Engineer: How does a helical minibinder grip a surface that mixes greasy side chains with hydroxyls and acidic groups? That is the problem posed by this Rap1a immunity protein domain-containing protein from Cohaesibacter.

The target sequence is MLYAIALLFWLFHGEPSVAFEPKGFTGEKFLGACLSDDPLQQRACNDYFSAVIQSYKMGGGVVYVQTHARIEDEKERSRAIWEALQVCHGAAFNPKEAQSDVIKHLQQNPSMQRSSADLMIIVSLMEMFPCN

The 84-residue starting binder is SDDDLFDLSSEKFIEEFGENAKKGVLFFMVLAILNAKTEKERKSAEKALRDFLKETGDEEIDDYAVEAYEVLKARKKKRKKKKQ

Predicted starting complex, target first:
């Protein structure tokens, strides 16, 4: 704990660090599952993407409601939470199309494949649905 | 839908869901730091992140916070270049 907090202080106030290289479930592993011919791997791809989407919305929502009035409509609330995460999707947002587009984005950006899968899914959404 | 497949995926899904929810909170906090308009806002956002990391006490969560900061900082820098 204290080491990680000190490291974050250094990163926020100090010199540029060496690029972080995650050791867990990477974008490459996610992409491999999504491009596999194995139906179990395809199901894992779909379930993982859905889990990332829902869990990041939940976590963002926890912080969001501490600083914003509650929006009663679920769809409008969901969009507002995503916009606060800098993902500005339209009213016709389609999770299956978004999943397909994220997969294509990762294929086109090999450098992203070495990063954590969940982070790269969200960053891909930010790039596909930028806020202005 | 495949209930047996879902049961195996659900156990792994539940584990990833809980961890990813914490990461969603961290993602939001990192964005607040990077997008702060004043030093006061930035220091307040940094304190919130510090307090959350102290409360969780998880090395994987700490590593994620570092990764998210570096990735999102690099993305912000790249977007500045494109707008010039």
């Amino acid at each position: 704990m204290l080491y990680a907090i000190a490291l974050l202080f250094w990163l926020f106030h100090g010199e540029p660090s060496v690029a972080f290289e995650p050791k867990g479930f990477t974008g490459e592993k996610f992409l491999g599952a999504c491009l596999s011919d194995d139906p179990l791997q395809q199901r894992a791809c779909n379930d993982y993407f859905s889990a990332v989407i829902q869990s990041y919305k939940m976590g963002g929502g926890v912080v969001y409601v501490q600083t914003h009035a509650r929006i009663e409509d679920e769809k409008e609330r969901s969009r507002a939470i995503w916009e606060a995460l800098q993902v500005c999707h339209g009213a016709a947002f389609n999770p299956k199309e978004a999943q397909s587009d994220v997969i294509k984005h990762l294929q086109q950006n090999p450098s992203m494949q070495r990063s954590s899968a969940d982070l790269m899914i969200i960053v891909s959404l930010m790039e596909m649905f930028p806020c202005n | 839908s495949d209930d047996d497949l879902f049961d195996l995926s659900s156990e792994k899904f539940i584990e990833e869901f809980g961890e990813n929810a914490k990461k969603g909170v961290l993602f939001f906090m990192v964005l607040a730091i990077l997008n702060a308009k004043t030093e006061k806002e930035r220091k307040s956002a940094e304190k919130a992140l510090r307090d959350f990391l102290k409360e969780t006490g998880d090395e994987e969560i700490d590593d994620y916070a570092v990764e998210a900061y570096e990735v999102l900082k690099a993305r912000k820098k790249k977007r500045k270049k494109k707008k010039q």

Analyst: It has to cover the nonpolar patches without burying polar groups unpartnered. All structures and binding outcomes here are computed predictions, not measurements. Each candidate makes swaps in the binder and is compared with the parent sequence, the best design so far.

Engineer: Does binding survive F27→L intact?

Analyst: Yes, and it is predicted to improve. In binder helix 3, phenylalanine touches target Y56, L85, L119, I122 and M126, while leucine keeps Y56, L85 and I122. A smaller hydrophobic side chain may fit this patch more comfortably. The swap enters the parent sequence.

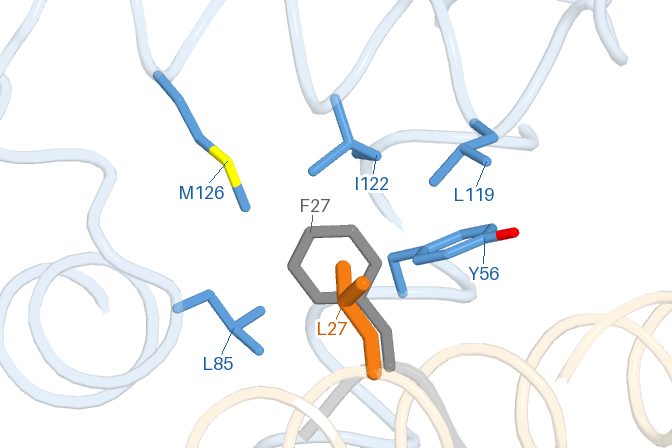
F27→L, with the old side chain gray, the new one orange, and target Y56, L85, L119, I122 and M126 blue. Only one of the repeated predictions is pictured each time, with dashes for its possible hydrogen bonds; some don't hold up in repeat predictions, and the text doesn't count them.

Engineer: Is L5→G + L27→H tolerated without loss of affinity?

Analyst: No, predicted affinity falls, so the parent sequence stays. Histidine keeps leucine's target neighbors, while glycine in helix 1 gives up a contact with target Q41. This candidate cannot separate their effects.

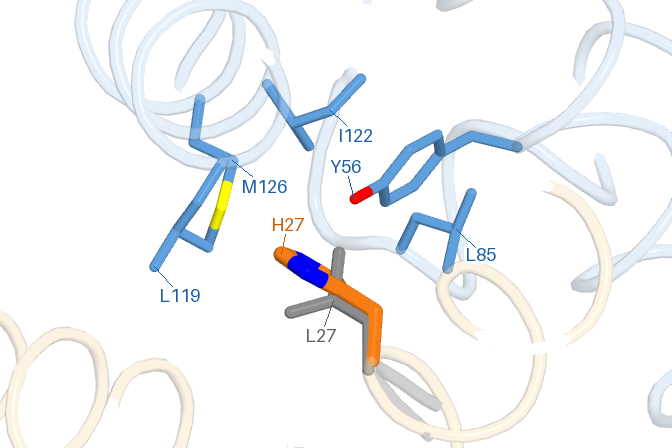
L27→H beside target Y56, L85 and I122.

Engineer: If N20→L + F28→V were the only difference from the parent sequence, would binding remain the same?

Analyst: No, it is expected to increase. Asparagine only grazes the target, whereas leucine settles against its A51, V52, S55 and D118, plausibly burying more nonpolar surface. Valine keeps target V63 and L85 but releases G60 and A84. Both helix 3 swaps carry forward and share the credit.

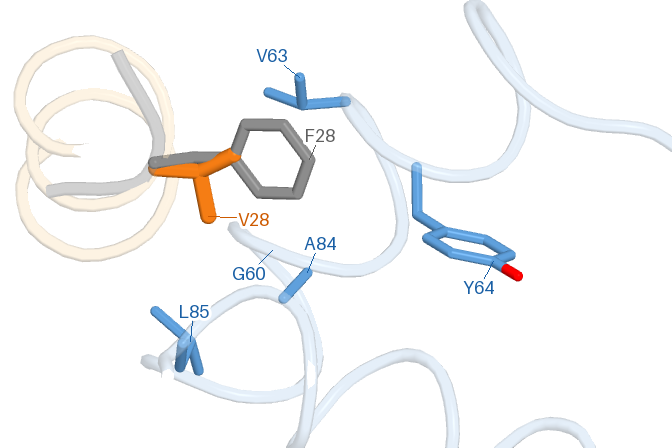
F28→V near target G60, V63, A84 and L85.

Engineer: Does L20→G + Y64→P reduce the binder's affinity?

Analyst: Yes, modelled affinity drops sharply, and neither swap is kept. Glycine loses leucine's packing. Proline removes the binder tyrosine's hydrogen bond to target Y56 and its contact with L119, and may also distort helix 5. Either swap could be responsible.

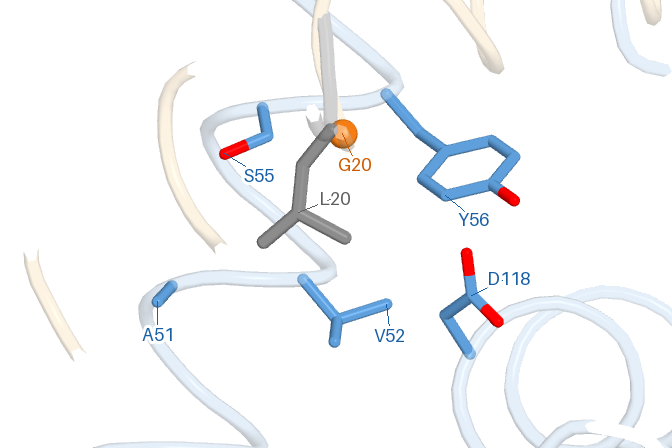
L20→G by target A51, V52, S55 and D118.

Engineer: A68→P: good idea or bad idea for binding?

Analyst: Bad idea; predicted binding falls steeply, so alanine stays. Both residues touch target L119, but the binder shifts and its Y64 loses target Y56 and L119. Proline cannot donate a backbone hydrogen bond, so it probably disturbs helix 5.

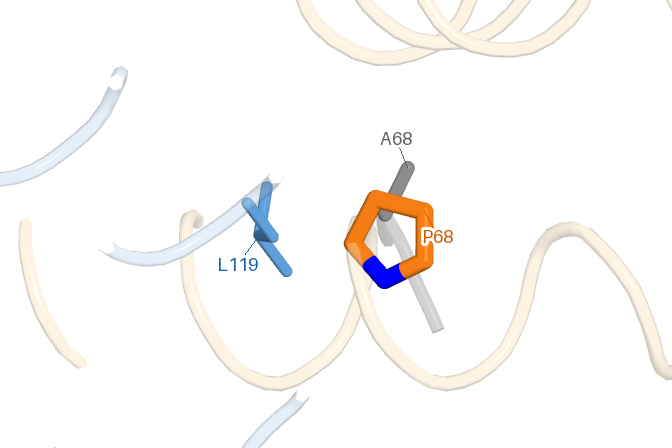
A68→P beside target L119, with the old binder laid onto the new pose.

Engineer: Can V28→I + K54→R be regarded as beneficial for engaging the target?

Analyst: No, it looks inconsequential in the prediction and is not adopted. Isoleucine adds target G60 and A84 to valine's contacts, and neither residue at binder position 54 holds the target steadily. More contact need not mean a better design.

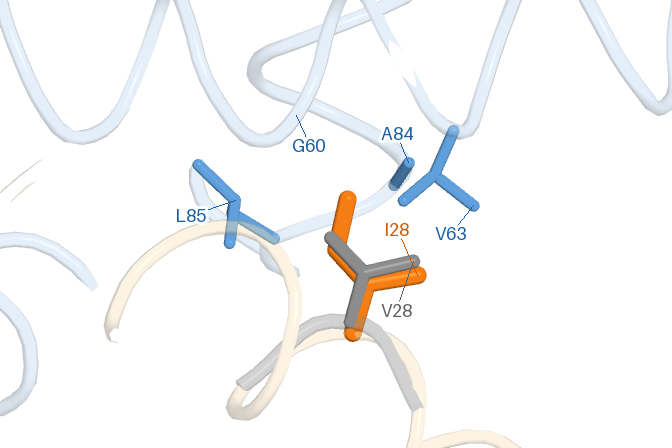
V28→I among target G60, V63, A84 and L85.

Engineer: Does binding survive A21→Q + Y64→K intact?

Analyst: No, it is predicted to weaken, and the pair is dropped. Glutamine, like alanine, only skims the target. Lysine hydrogen-bonds to target S116, but the tyrosine's hold on Y56 and L119 disappears and the pose moves. Losing the ring is the likelier cause, though it is not isolated.

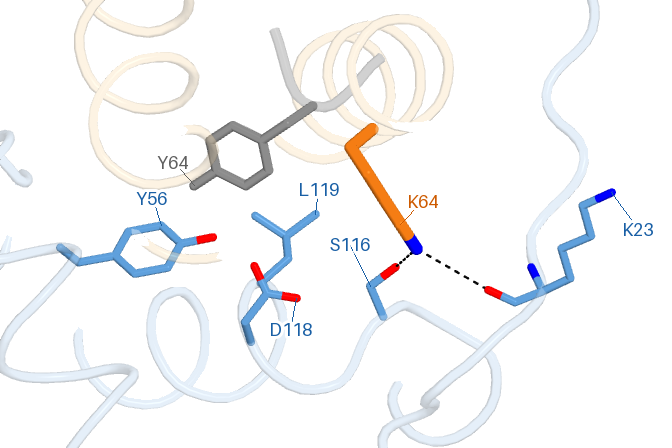
Y64→K near target Y56, S116 and L119.

Engineer: Is K23→H + A32→R tolerated without loss of affinity?

Analyst: Yes, and computed affinity even improves. Histidine stays against target Y56 and replaces lysine's salt bridge to D118 with a hydrogen bond. Arginine brushes target V63 and T67, where alanine has no steady contact. A compact polar ring may suit a spot between an aromatic and an acid, but the gain belongs to the pair. Both join the parent sequence.

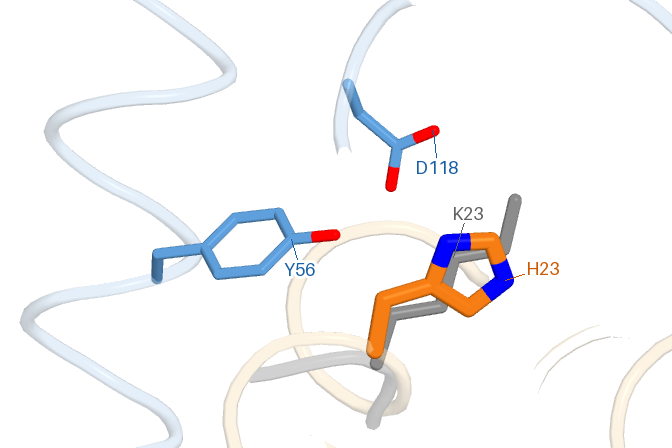
K23→H with target Y56 and D118.

Engineer: If L5→G + L31→S were the only difference, would binding remain the same?

Analyst: Yes, it is expected to stay about level, so the parent sequence stands. Binder L5 has no steady contact to lose by now. Serine gives up target L85 but hydrogen-bonds to Q86, perhaps an even exchange.

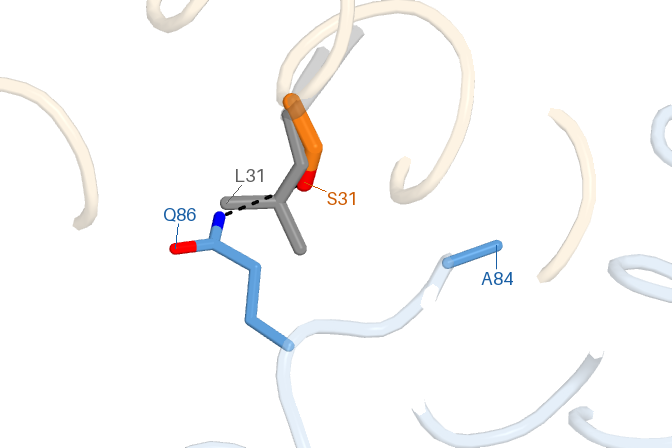
L31→S near target A84 and Q86, with the old binder laid onto the new pose.

Engineer: Does L27→R reduce affinity?

Analyst: Yes, predicted affinity falls a long way, and leucine stays. Arginine forms a salt bridge with target D118 but leaves L85 and M126. The binder shifts, its H23 loses target Y56, and its Y64 hydrogen-bonds to D118 instead of Y56. A long, charged side chain in this greasy patch seems to disrupt its neighbors.

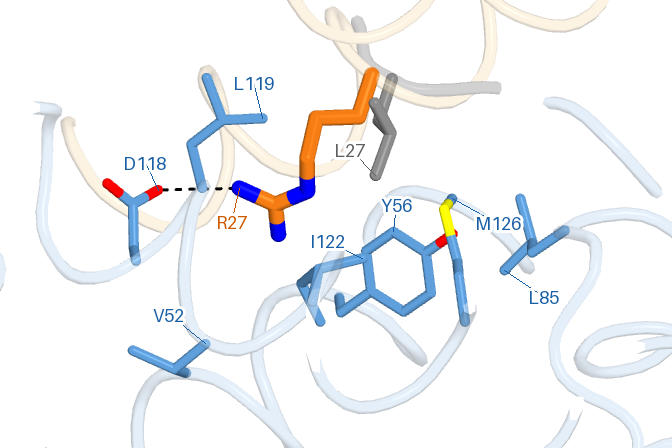
L27→R among target Y56, L85, D118, I122 and M126.

Engineer: F13→I + V25→I: good idea or bad idea?

Analyst: Neither, really. Modelled binding holds steady, and neither swap is retained. Binder position 13 has no lasting contact either way. Isoleucine at 25 keeps target G59 and V63 and adds V62, so there appears to be room for an extra carbon but no reward.

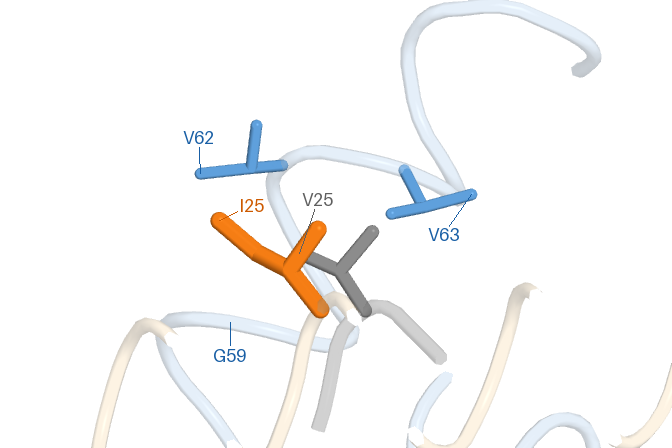
V25→I against target G59, V62 and V63.

Engineer: Can L20→H be regarded as beneficial?

Analyst: No, it is predicted to be detrimental, so L20 remains. Histidine abandons target A51, V52 and S55 for Y48 and Y56, keeping only D118. With this swap isolated, the inference is that an aliphatic side chain suits the small nonpolar A51 and V52 better than a polar ring does.

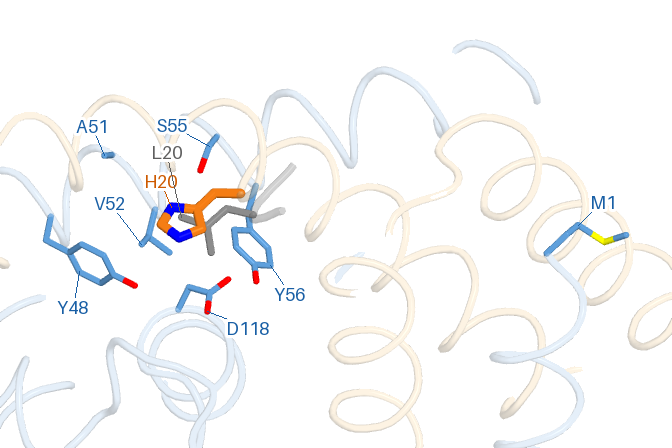
L20→H near target Y48, A51, V52, S55, Y56 and D118.

Engineer: Does binding survive G24→F + K83→S intact?

Analyst: No, it weakens greatly in the prediction, and the pair is discarded. Glycine lies close to target Y56, G59, G60 and L85. Phenylalanine reaches V52, S55, Y56, D118 and I122, but the pose changes, and binder H23, V25 and L27 lose target Y56, V63 and L85 respectively. The ring probably wedges helix 3 out of place. Serine gives up only a faint touch on target N132, though its share is untested.

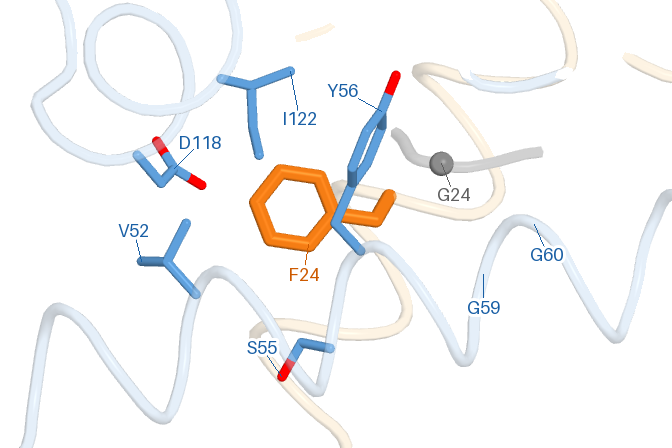
G24→F among target V52, S55, Y56, G59, G60, D118 and I122.

Engineer: Is D3→E + F13→W tolerated without loss of affinity?

Analyst: Yes, with predicted affinity about unchanged, so the parent sequence is kept. Neither acid engages the target. Tryptophan in helix 2 reaches target D47, Y48 and A51, which phenylalanine does not hold, and the contacts leave the lack of gain unexplained.

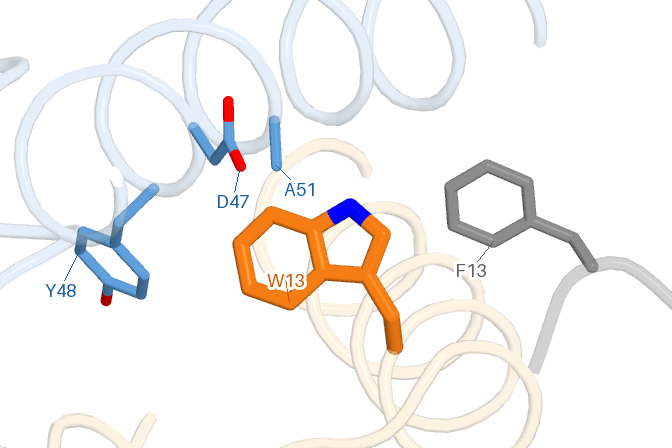
F13→W by target D47, Y48 and A51, with the old binder laid onto the new pose.

Engineer: If L27→H were the only difference, would binding remain the same?

Analyst: Yes, about the same by prediction, so leucine stays. Histidine keeps target Y56, L85 and I122 and loses M126 as the pose shifts. A mid-sized, largely uncharged side chain seems acceptable here. The earlier loss with L5→G + L27→H comes from a different parent sequence, so this does not settle its cause.

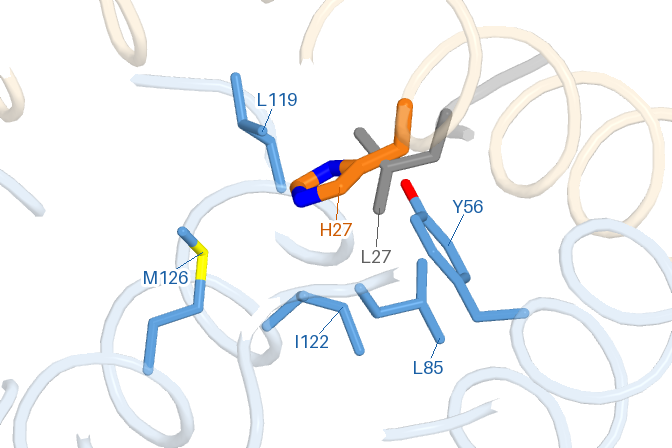
L27→H amid target Y56, L85, I122 and M126.

Engineer: Does A21→H reduce affinity?

Analyst: No, computed affinity seems steady, and the swap is not taken up. Alanine grazes target S55 and G59, while histidine rests against M58 in a shifted pose. This position apparently has room for a larger residue.

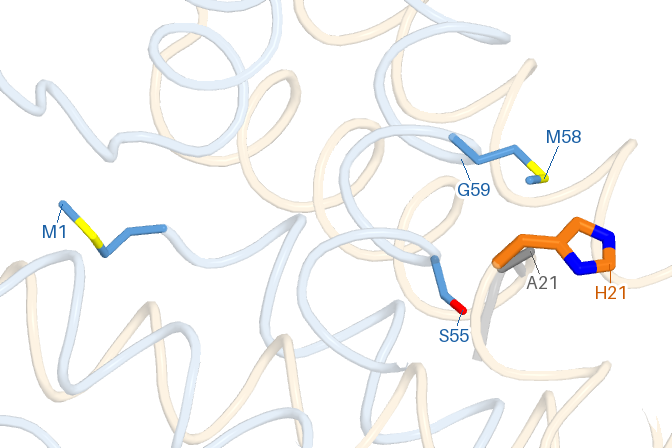
A21→H near target S55, M58 and G59.

Engineer: D3→N + A68→Q: good idea or bad idea?

Analyst: Bad idea; predicted binding drops, and neither is kept. Binder position 3 still has no steady contact. Glutamine touches target L119 as alanine does, but the binder moves and its L27 loses target I122. Crowding at 68 is plausible, though unproven in a pair.

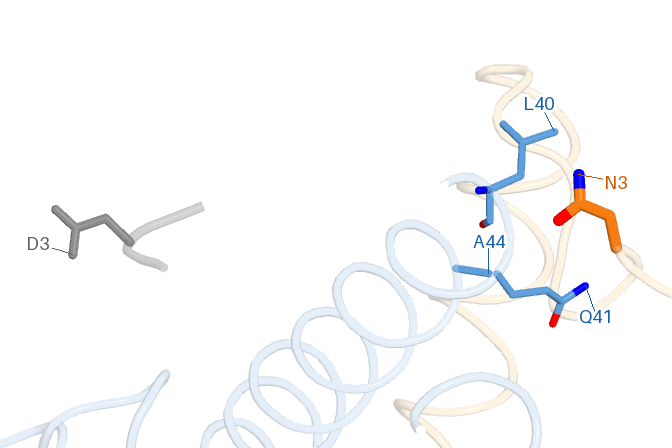
D3→N with target L40, Q41 and A44, the old binder laid onto the new pose.

Engineer: Which design comes out best overall?

Analyst: The one carrying N20→L + K23→H + F27→L + F28→V + A32→R. It is predicted to bind far better than the start, with a confidently modelled interface.

Its sequence is SDDDLFDLSSEKFIEEFGELAKHGVLLVMVLRILNAKTEKERKSAEKALRDFLKETGDEEIDDYAVEAYEVLKARKKKRKKKKQ

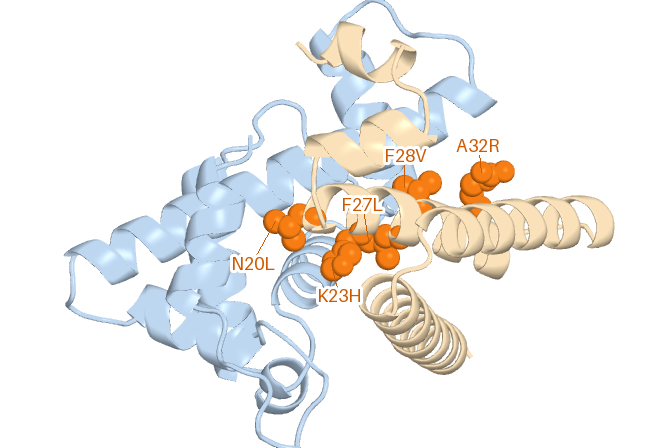
The final complex, target pale blue and binder pale orange, with side chains that differ from the start as orange spheres.

Engineer: What does this target want from a binder?

Analyst: The predictions favor an interface carried by binder helices 3 and 5. Helix 3 supplies modest hydrophobic side chains: L20 against target A51 and V52, L27 against Y56, L85, I122 and M126, and valine or isoleucine at 25 and 28 against V63. Binder H23 pairs with target D118, and position 31 meets Q86 with either leucine or serine.

On helix 5, binder Y64 hydrogen-bonds to target Y56 and, with A68 and V71, covers L119, while L72 lies against M126. Binder E67 hydrogen-bonds to target S116, and R75 engages the M126 backbone and E127, although swaps at 67, 71, 72 and 75 are untested.

The predictions argue against proline within helix 5, arginine at 27 and histidine at 20. On the evidence of paired swaps, they also discourage bulk at 24 or 68 and removing Y64. They favor side chains that fit while leaving the packing around target Y56 undisturbed.